Target, a DUF2958 domain-containing protein from Bacillota: MKLITKELEKLFEKYPIGSQDGLAGKAKVIAKFFNPTGVGTWIITEGNKLENGDYEMFGYCHLGDDEMAELGYVMLSELENLKLPFGLKVERDLYMPKDCDLIQAMKTTGITPPSYMLEDYEKEQNNDNMDYDY

Starting binder, a nanobody of 119 residues: QVQLQESGGGLVQAGGSLRLSCAASGTIFNDNVQGWYRQAPGKQREWVAGILSDGRTDYADFVKGRFTISRDNAKNTVFLQMNSLKPEDTAVYYCNRLRIGYNLGQAPWGKGTQVTVSS

The site is mostly loops. The nanobody's framework meets one side of it: Y37 and W109 rest on target V39, Q39 hydrogen-bonds to target D65, and Q44 lies against target L63 and M68. In CDR2, L52 and D58 gather around target F86, while CDR3 runs past target T37, F34, E91 and Y95. Residues are numbered sequentially along each chain, not by an antibody scheme. All structures and binding changes here are computed, not measured in the lab.

The sequence containing L98S/G105I is predicted to bind more tightly than the start. Both edits are in CDR3. L98 lay against target T37, and the smaller serine hydrogen-bonds to that residue's backbone, a plausible fit for a loop with exposed polar groups. I105 finds no lasting contact, though elsewhere binder N103 gains a hydrogen bond to target K32. Neither edit can be credited alone, and the pair becomes the working design.

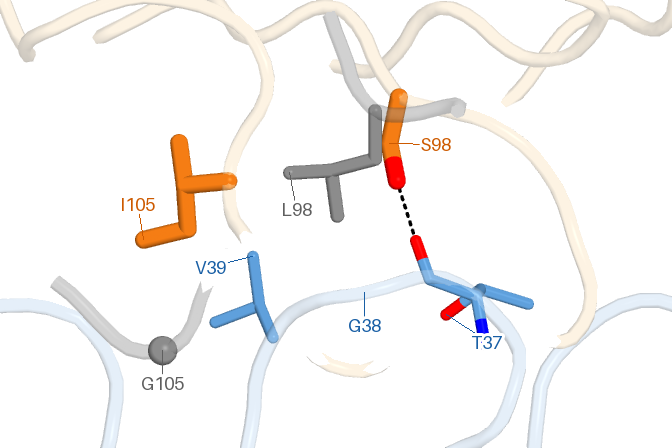
L98S/G105I near target T37, G38 and V39, with the old binder overlaid on the new pose: old side chains gray, new ones orange, target residues blue. The close-ups each come from a single predicted structure, whose polar contacts are dashed; only those that persist from model to model count as bonds in the text.

The S98I/L104I variant shows far poorer predicted binding and is dropped. Isoleucine lacks the hydroxyl that S98 offered the backbone of target T37, and the second edit reshapes a side chain that rested on target T109. No reliable binding arrangement emerges, so the cause stays uncertain.

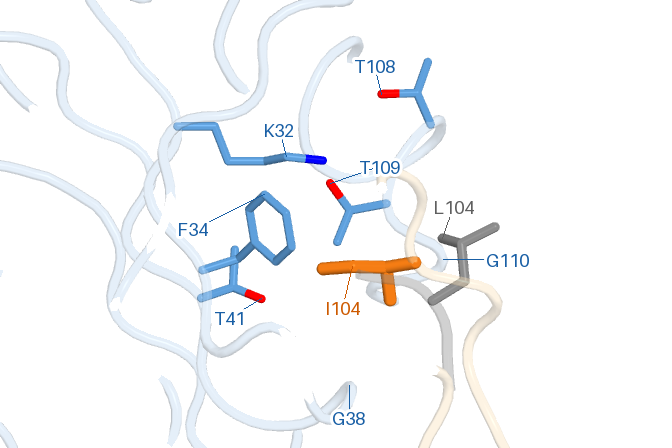
L104I overlaid on the earlier pose, near target F34, T108 and T109.

Under L52I/R99L, the interface is expected to become much weaker, and the working design stays as it is. L52 sat against the ring of target F86, while R99 in CDR3 only grazed target P36. Moving a branch point or losing a charge could each matter, but the variant's placement is too uncertain to tell.

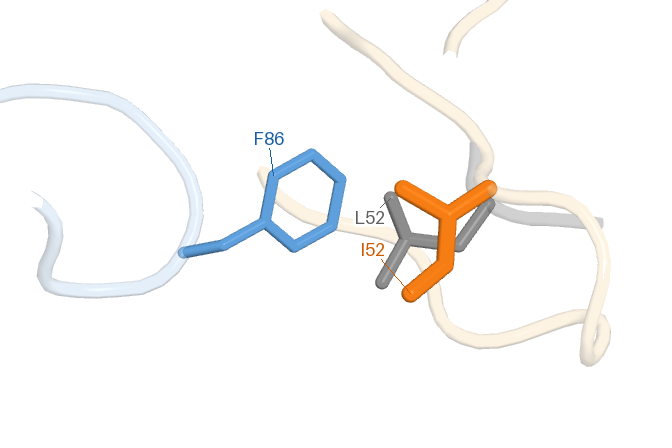
L52I overlaid on the earlier pose, beside target F86.

Next to the working design, the I51L/I100Y variant is predicted to bind worse, so it is set aside. Position 51 in CDR2 just brushes target F86 either way. I100 in CDR3 leaned on target L88, and the larger tyrosine also reaches P36 and T37. Touching more of the target is no guarantee of improvement, and these contacts don't explain the decline.

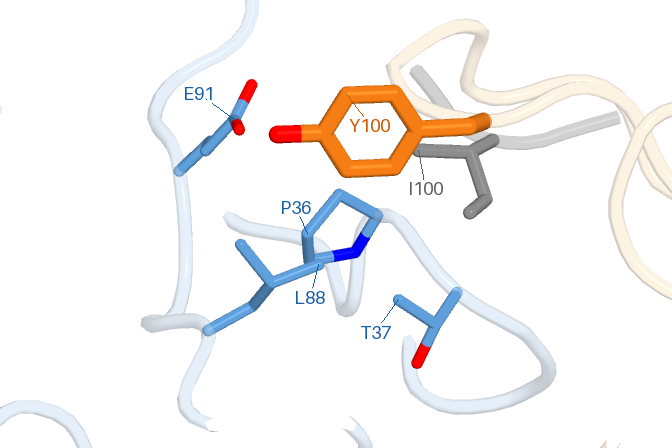
I100Y among target P36, T37, L88 and E91.

When S98Q/N103P is applied, modelled binding stays about the same, and the pair is not kept. Q98 gives up the hydrogen bond to target T37 and settles against G38. P103 loses the asparagine's bond to target T41, but bonds to K32 through its backbone, stays on F34 and adds contact with D93. Gains and losses may be cancelling.

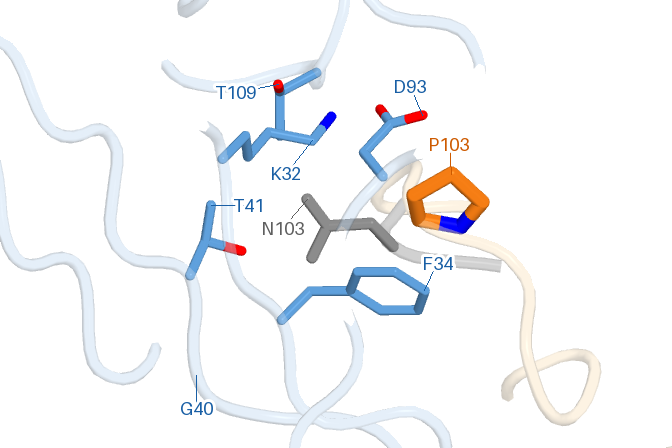
N103P near target K32, F34, T41 and D93.

When I100L is introduced into the working design, predicted binding holds steady. Leucine keeps the contact with target L88 and adds T37, while binder R45 loses a hydrogen bond to the backbone of target G64. Either medium-sized hydrophobic side chain seems to serve here, and isoleucine stays.

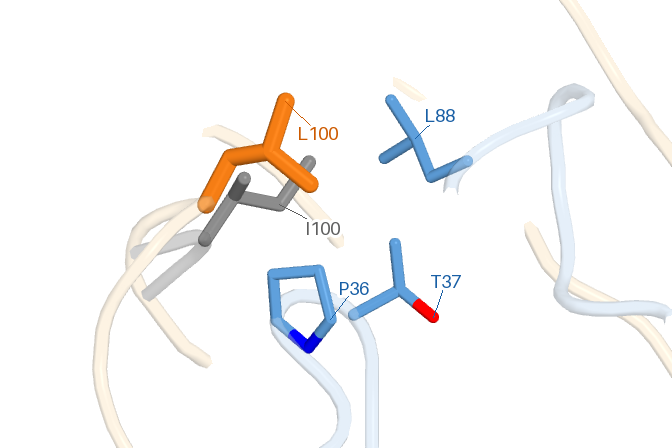
I100L beside target P36, T37 and L88.

The sequence containing R56Q binds more tightly in the prediction. This CDR2 arginine hardly met target F86, whereas glutamine sits against it. A shorter, uncharged side chain probably settles more easily beside that aromatic residue. As the only edit, R56Q earns the credit and joins the working design.

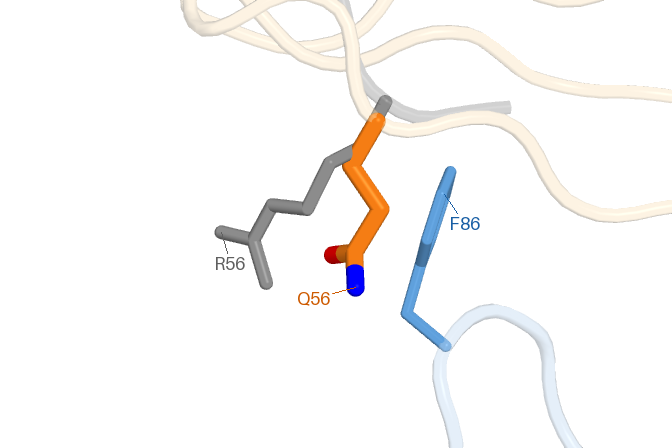
R56Q beside target F86.

The V33I/N103P variant shows poorer computed binding and is discarded. V33 in CDR1 skimmed target T37 and F86, and the bulkier isoleucine presses on T37. P103 lies against target F34 and D93, this time without bonding to K32. The binder shifts, losing the backbone hydrogen bond from its G101 to target P36 and the bond from its Q44 to target M68. Extra bulk at 33 may be nudging it out of place.

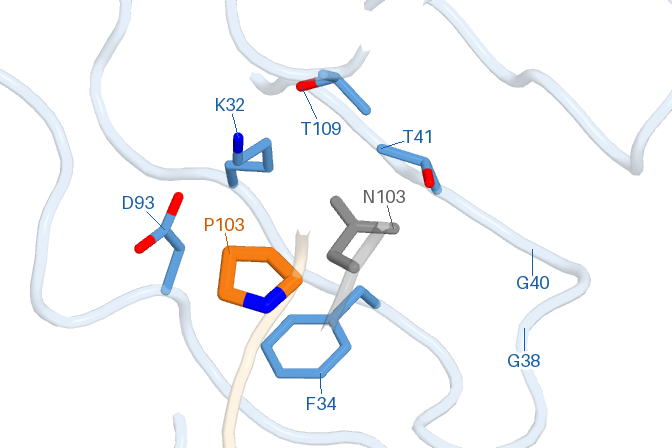
N103P near target K32, F34 and D93.

Under N103P/L104I, the interface is predicted to become stronger, and both edits are carried forward. P103 replaces the asparagine's hydrogen bonds to target K32 and T41 with a backbone bond to K32, and nestles against F34 and D93. Position 104 remains at the fringe, near target T109. Proline and a beta-branched neighbour both restrict the backbone, so together they may hold CDR3 in a useful shape. Each has also appeared in a poorer variant, so their partners evidently matter.

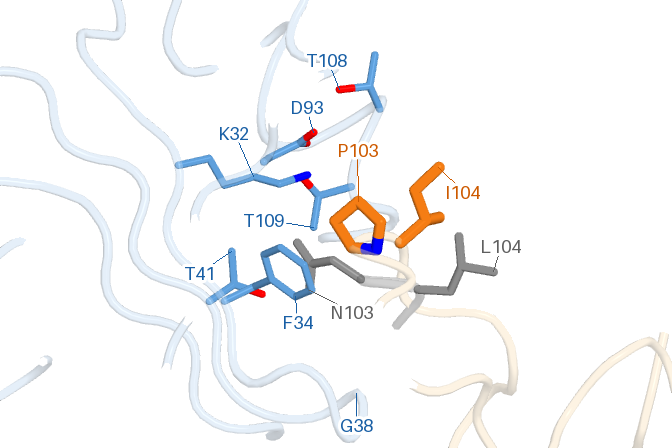
N103P/L104I near target K32, F34, D93, T108 and T109.

Next to the working design, the P103H variant is predicted to bind far worse, so proline stays. Histidine lies against target K32 and F34 and hydrogen-bonds to T41, but gives up the backbone bond to K32 and the contact with D93. The backbone pairings of binder G101 with target P36 and binder I105 with target T109 also vanish. New bonds elsewhere don't compensate, which suggests that proline supports the fit of the whole loop.

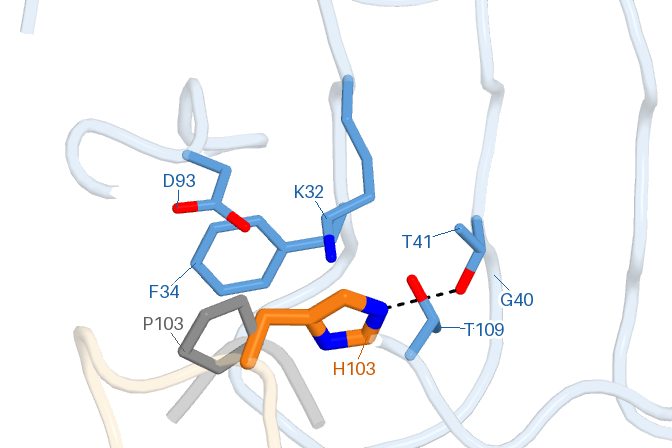
P103H near target K32, F34, T41 and D93.

When Q56I/Q106P is applied, the grip on the target should remain about the same. Isoleucine rests on target F86 just as glutamine did. In CDR3, Q106 had no lasting contact, and proline now meets target G38. That new contact brings no evident gain, and the pair is left out.

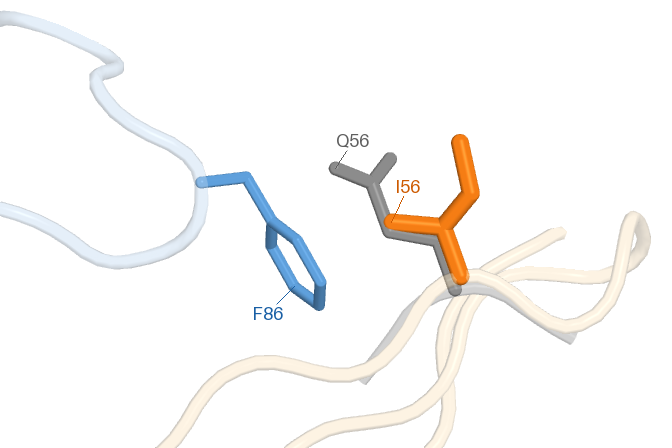
Q56I beside target F86.

When R99I is introduced into the working design, predicted binding declines sharply, and the edit is rejected. The arginine only grazed target P36, and isoleucine only grazes E91, yet the whole binder moves. Its Y37 leaves target V39 and its Q39 leaves target D65, while its N32 and G101 bond to target E91. R99 may help shape CDR3, or its charge may suit this acidic target. That would also fit the earlier result with R99L.

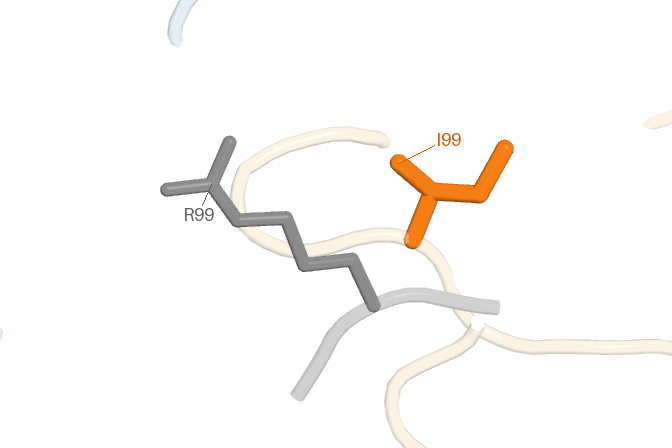
R99I with the old binder overlaid on the new pose, and no target residue close enough to draw.

The sequence containing V33I/Q34M is expected to bind far more loosely and is not kept. I33 now leans on target F86, while neighbouring position 34 makes no sustained contact before or after. Hydrogen bonds from binder Q44, G101 and P103 to target M68, P36 and K32 are lost. Both V33I variants lose the M68 and P36 bonds, which casts suspicion on the isoleucine without isolating it.

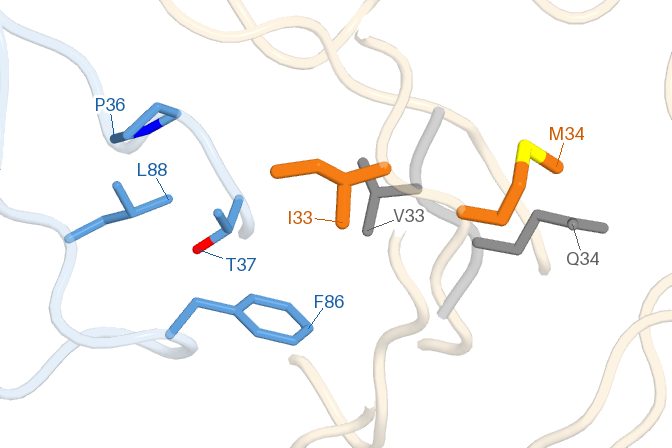
V33I/Q34M near target P36, T37, F86 and L88.

The Q106P variant shows essentially unchanged binding in the prediction. Proline again meets target G38, while binder W109 loses its packing against target G64. The position tolerates the ring without benefiting, so glutamine remains.

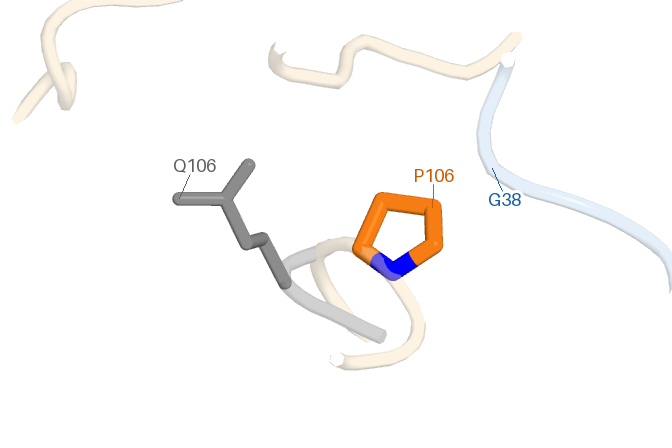
Q106P beside target G38.

Under Q56I/Y102L, the modelled interface becomes stronger, and the pair enters the working design. I56 keeps a hydrophobic contact with target F86. In CDR3, Y102 by now only skimmed target F34 and P36, and leucine just brushes F34, while binder I100 gains contact with P36. Since Q56I made little difference alongside Q106P, the smaller side chain at 102 may be what lets the loop settle, though it is not tested alone.

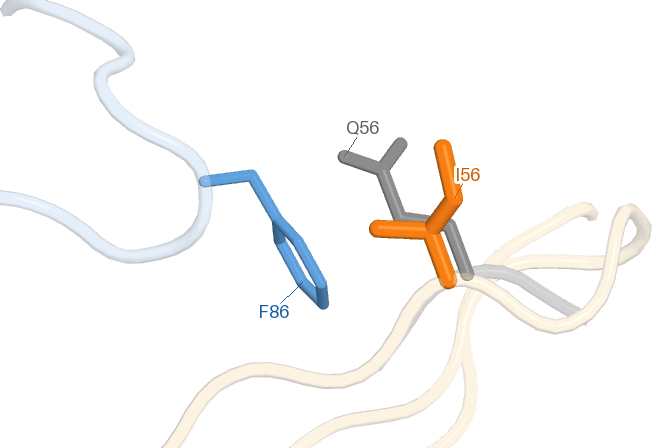
Q56I beside target F86.

Next to the working design, the L52M/P103T variant is predicted to bind much worse and is dropped. It swaps the leucine on target F86 for a more flexible methionine and removes the proline that met target K32, F34 and D93. No dependable pose results, so the blame cannot be divided.

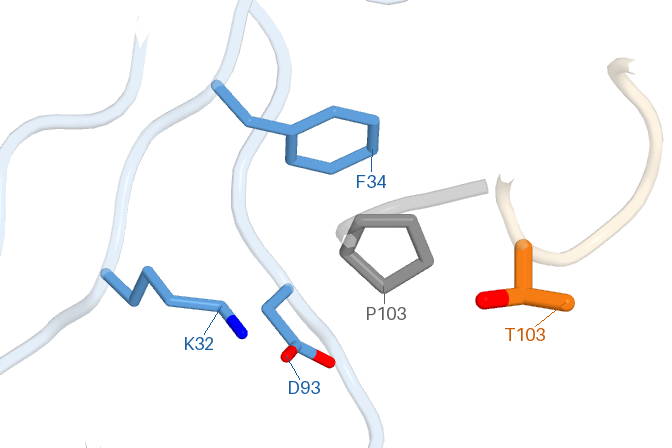
P103T overlaid on the earlier pose, near target K32, F34 and D93.

When I100D/L102I is applied, contact with the target should weaken greatly, and the working design stands. I100 lay against target P36 and L88, a nonpolar patch that probably suits a charged aspartate badly. L102 had little contact to lose, only a brush with target F34. The variant cannot be placed with confidence, so that explanation is tentative.

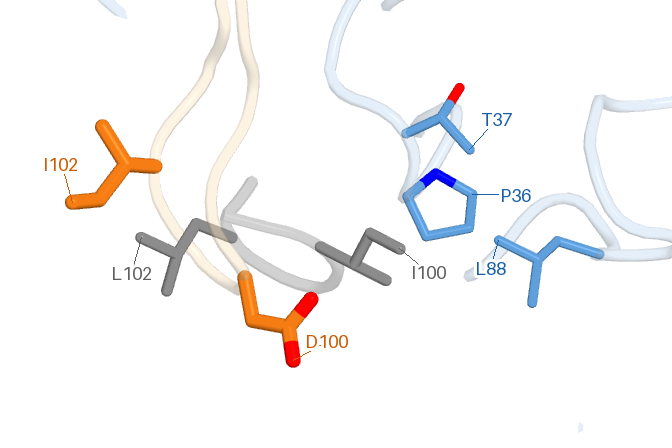
I100D/L102I overlaid on the earlier pose, near target P36, T37 and L88.

The best design overall is R56I/L98S/Y102L/N103P/L104I/G105I, predicted to bind far better than the start and with a confidently modelled interface: QVQLQESGGGLVQAGGSLRLSCAASGTIFNDNVQGWYRQAPGKQREWVAGILSDGITDYADFVKGRFTISRDNAKNTVFLQMNSLKPEDTAVYYCNRSRIGLPIIQAPWGKGTQVTVSS

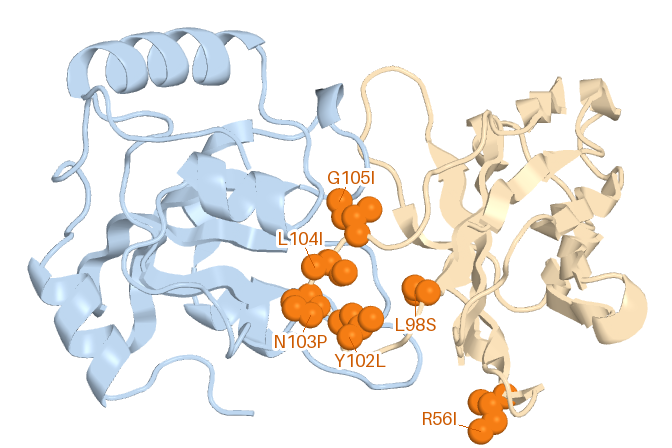
The final complex, target pale blue and binder pale orange, with side chains that differ from the start as orange spheres.

The predictions favor a binder that surrounds target F86 with compact, uncharged side chains: V33, L52, and isoleucine or glutamine at 56, with D58 bonding to the target's backbone there. They also keep the framework contacts, none of which was edited: Y37 and W109 on target V39, Q39 on D65, Q44 on L63 and M68, W47 on P85, and D61 in a salt bridge with K83.

In CDR3, they favor a loop that fits through hydrogen bonds involving backbone atoms: S98 to target T37, G101 to P36, P103 to K32 and I105 to T109. Position 100 suits isoleucine or leucine against target L88. Proline at 103 does best with isoleucine at 104, and leucine suits 102 in combination with I56.

The clearest things to avoid, each tested alone, are histidine in place of P103 and isoleucine in place of R99, even though that arginine hardly touches the target. Paired edits also argue, less firmly, against enlarging V33, replacing L52, and putting isoleucine at 98 or aspartate or tyrosine at 100.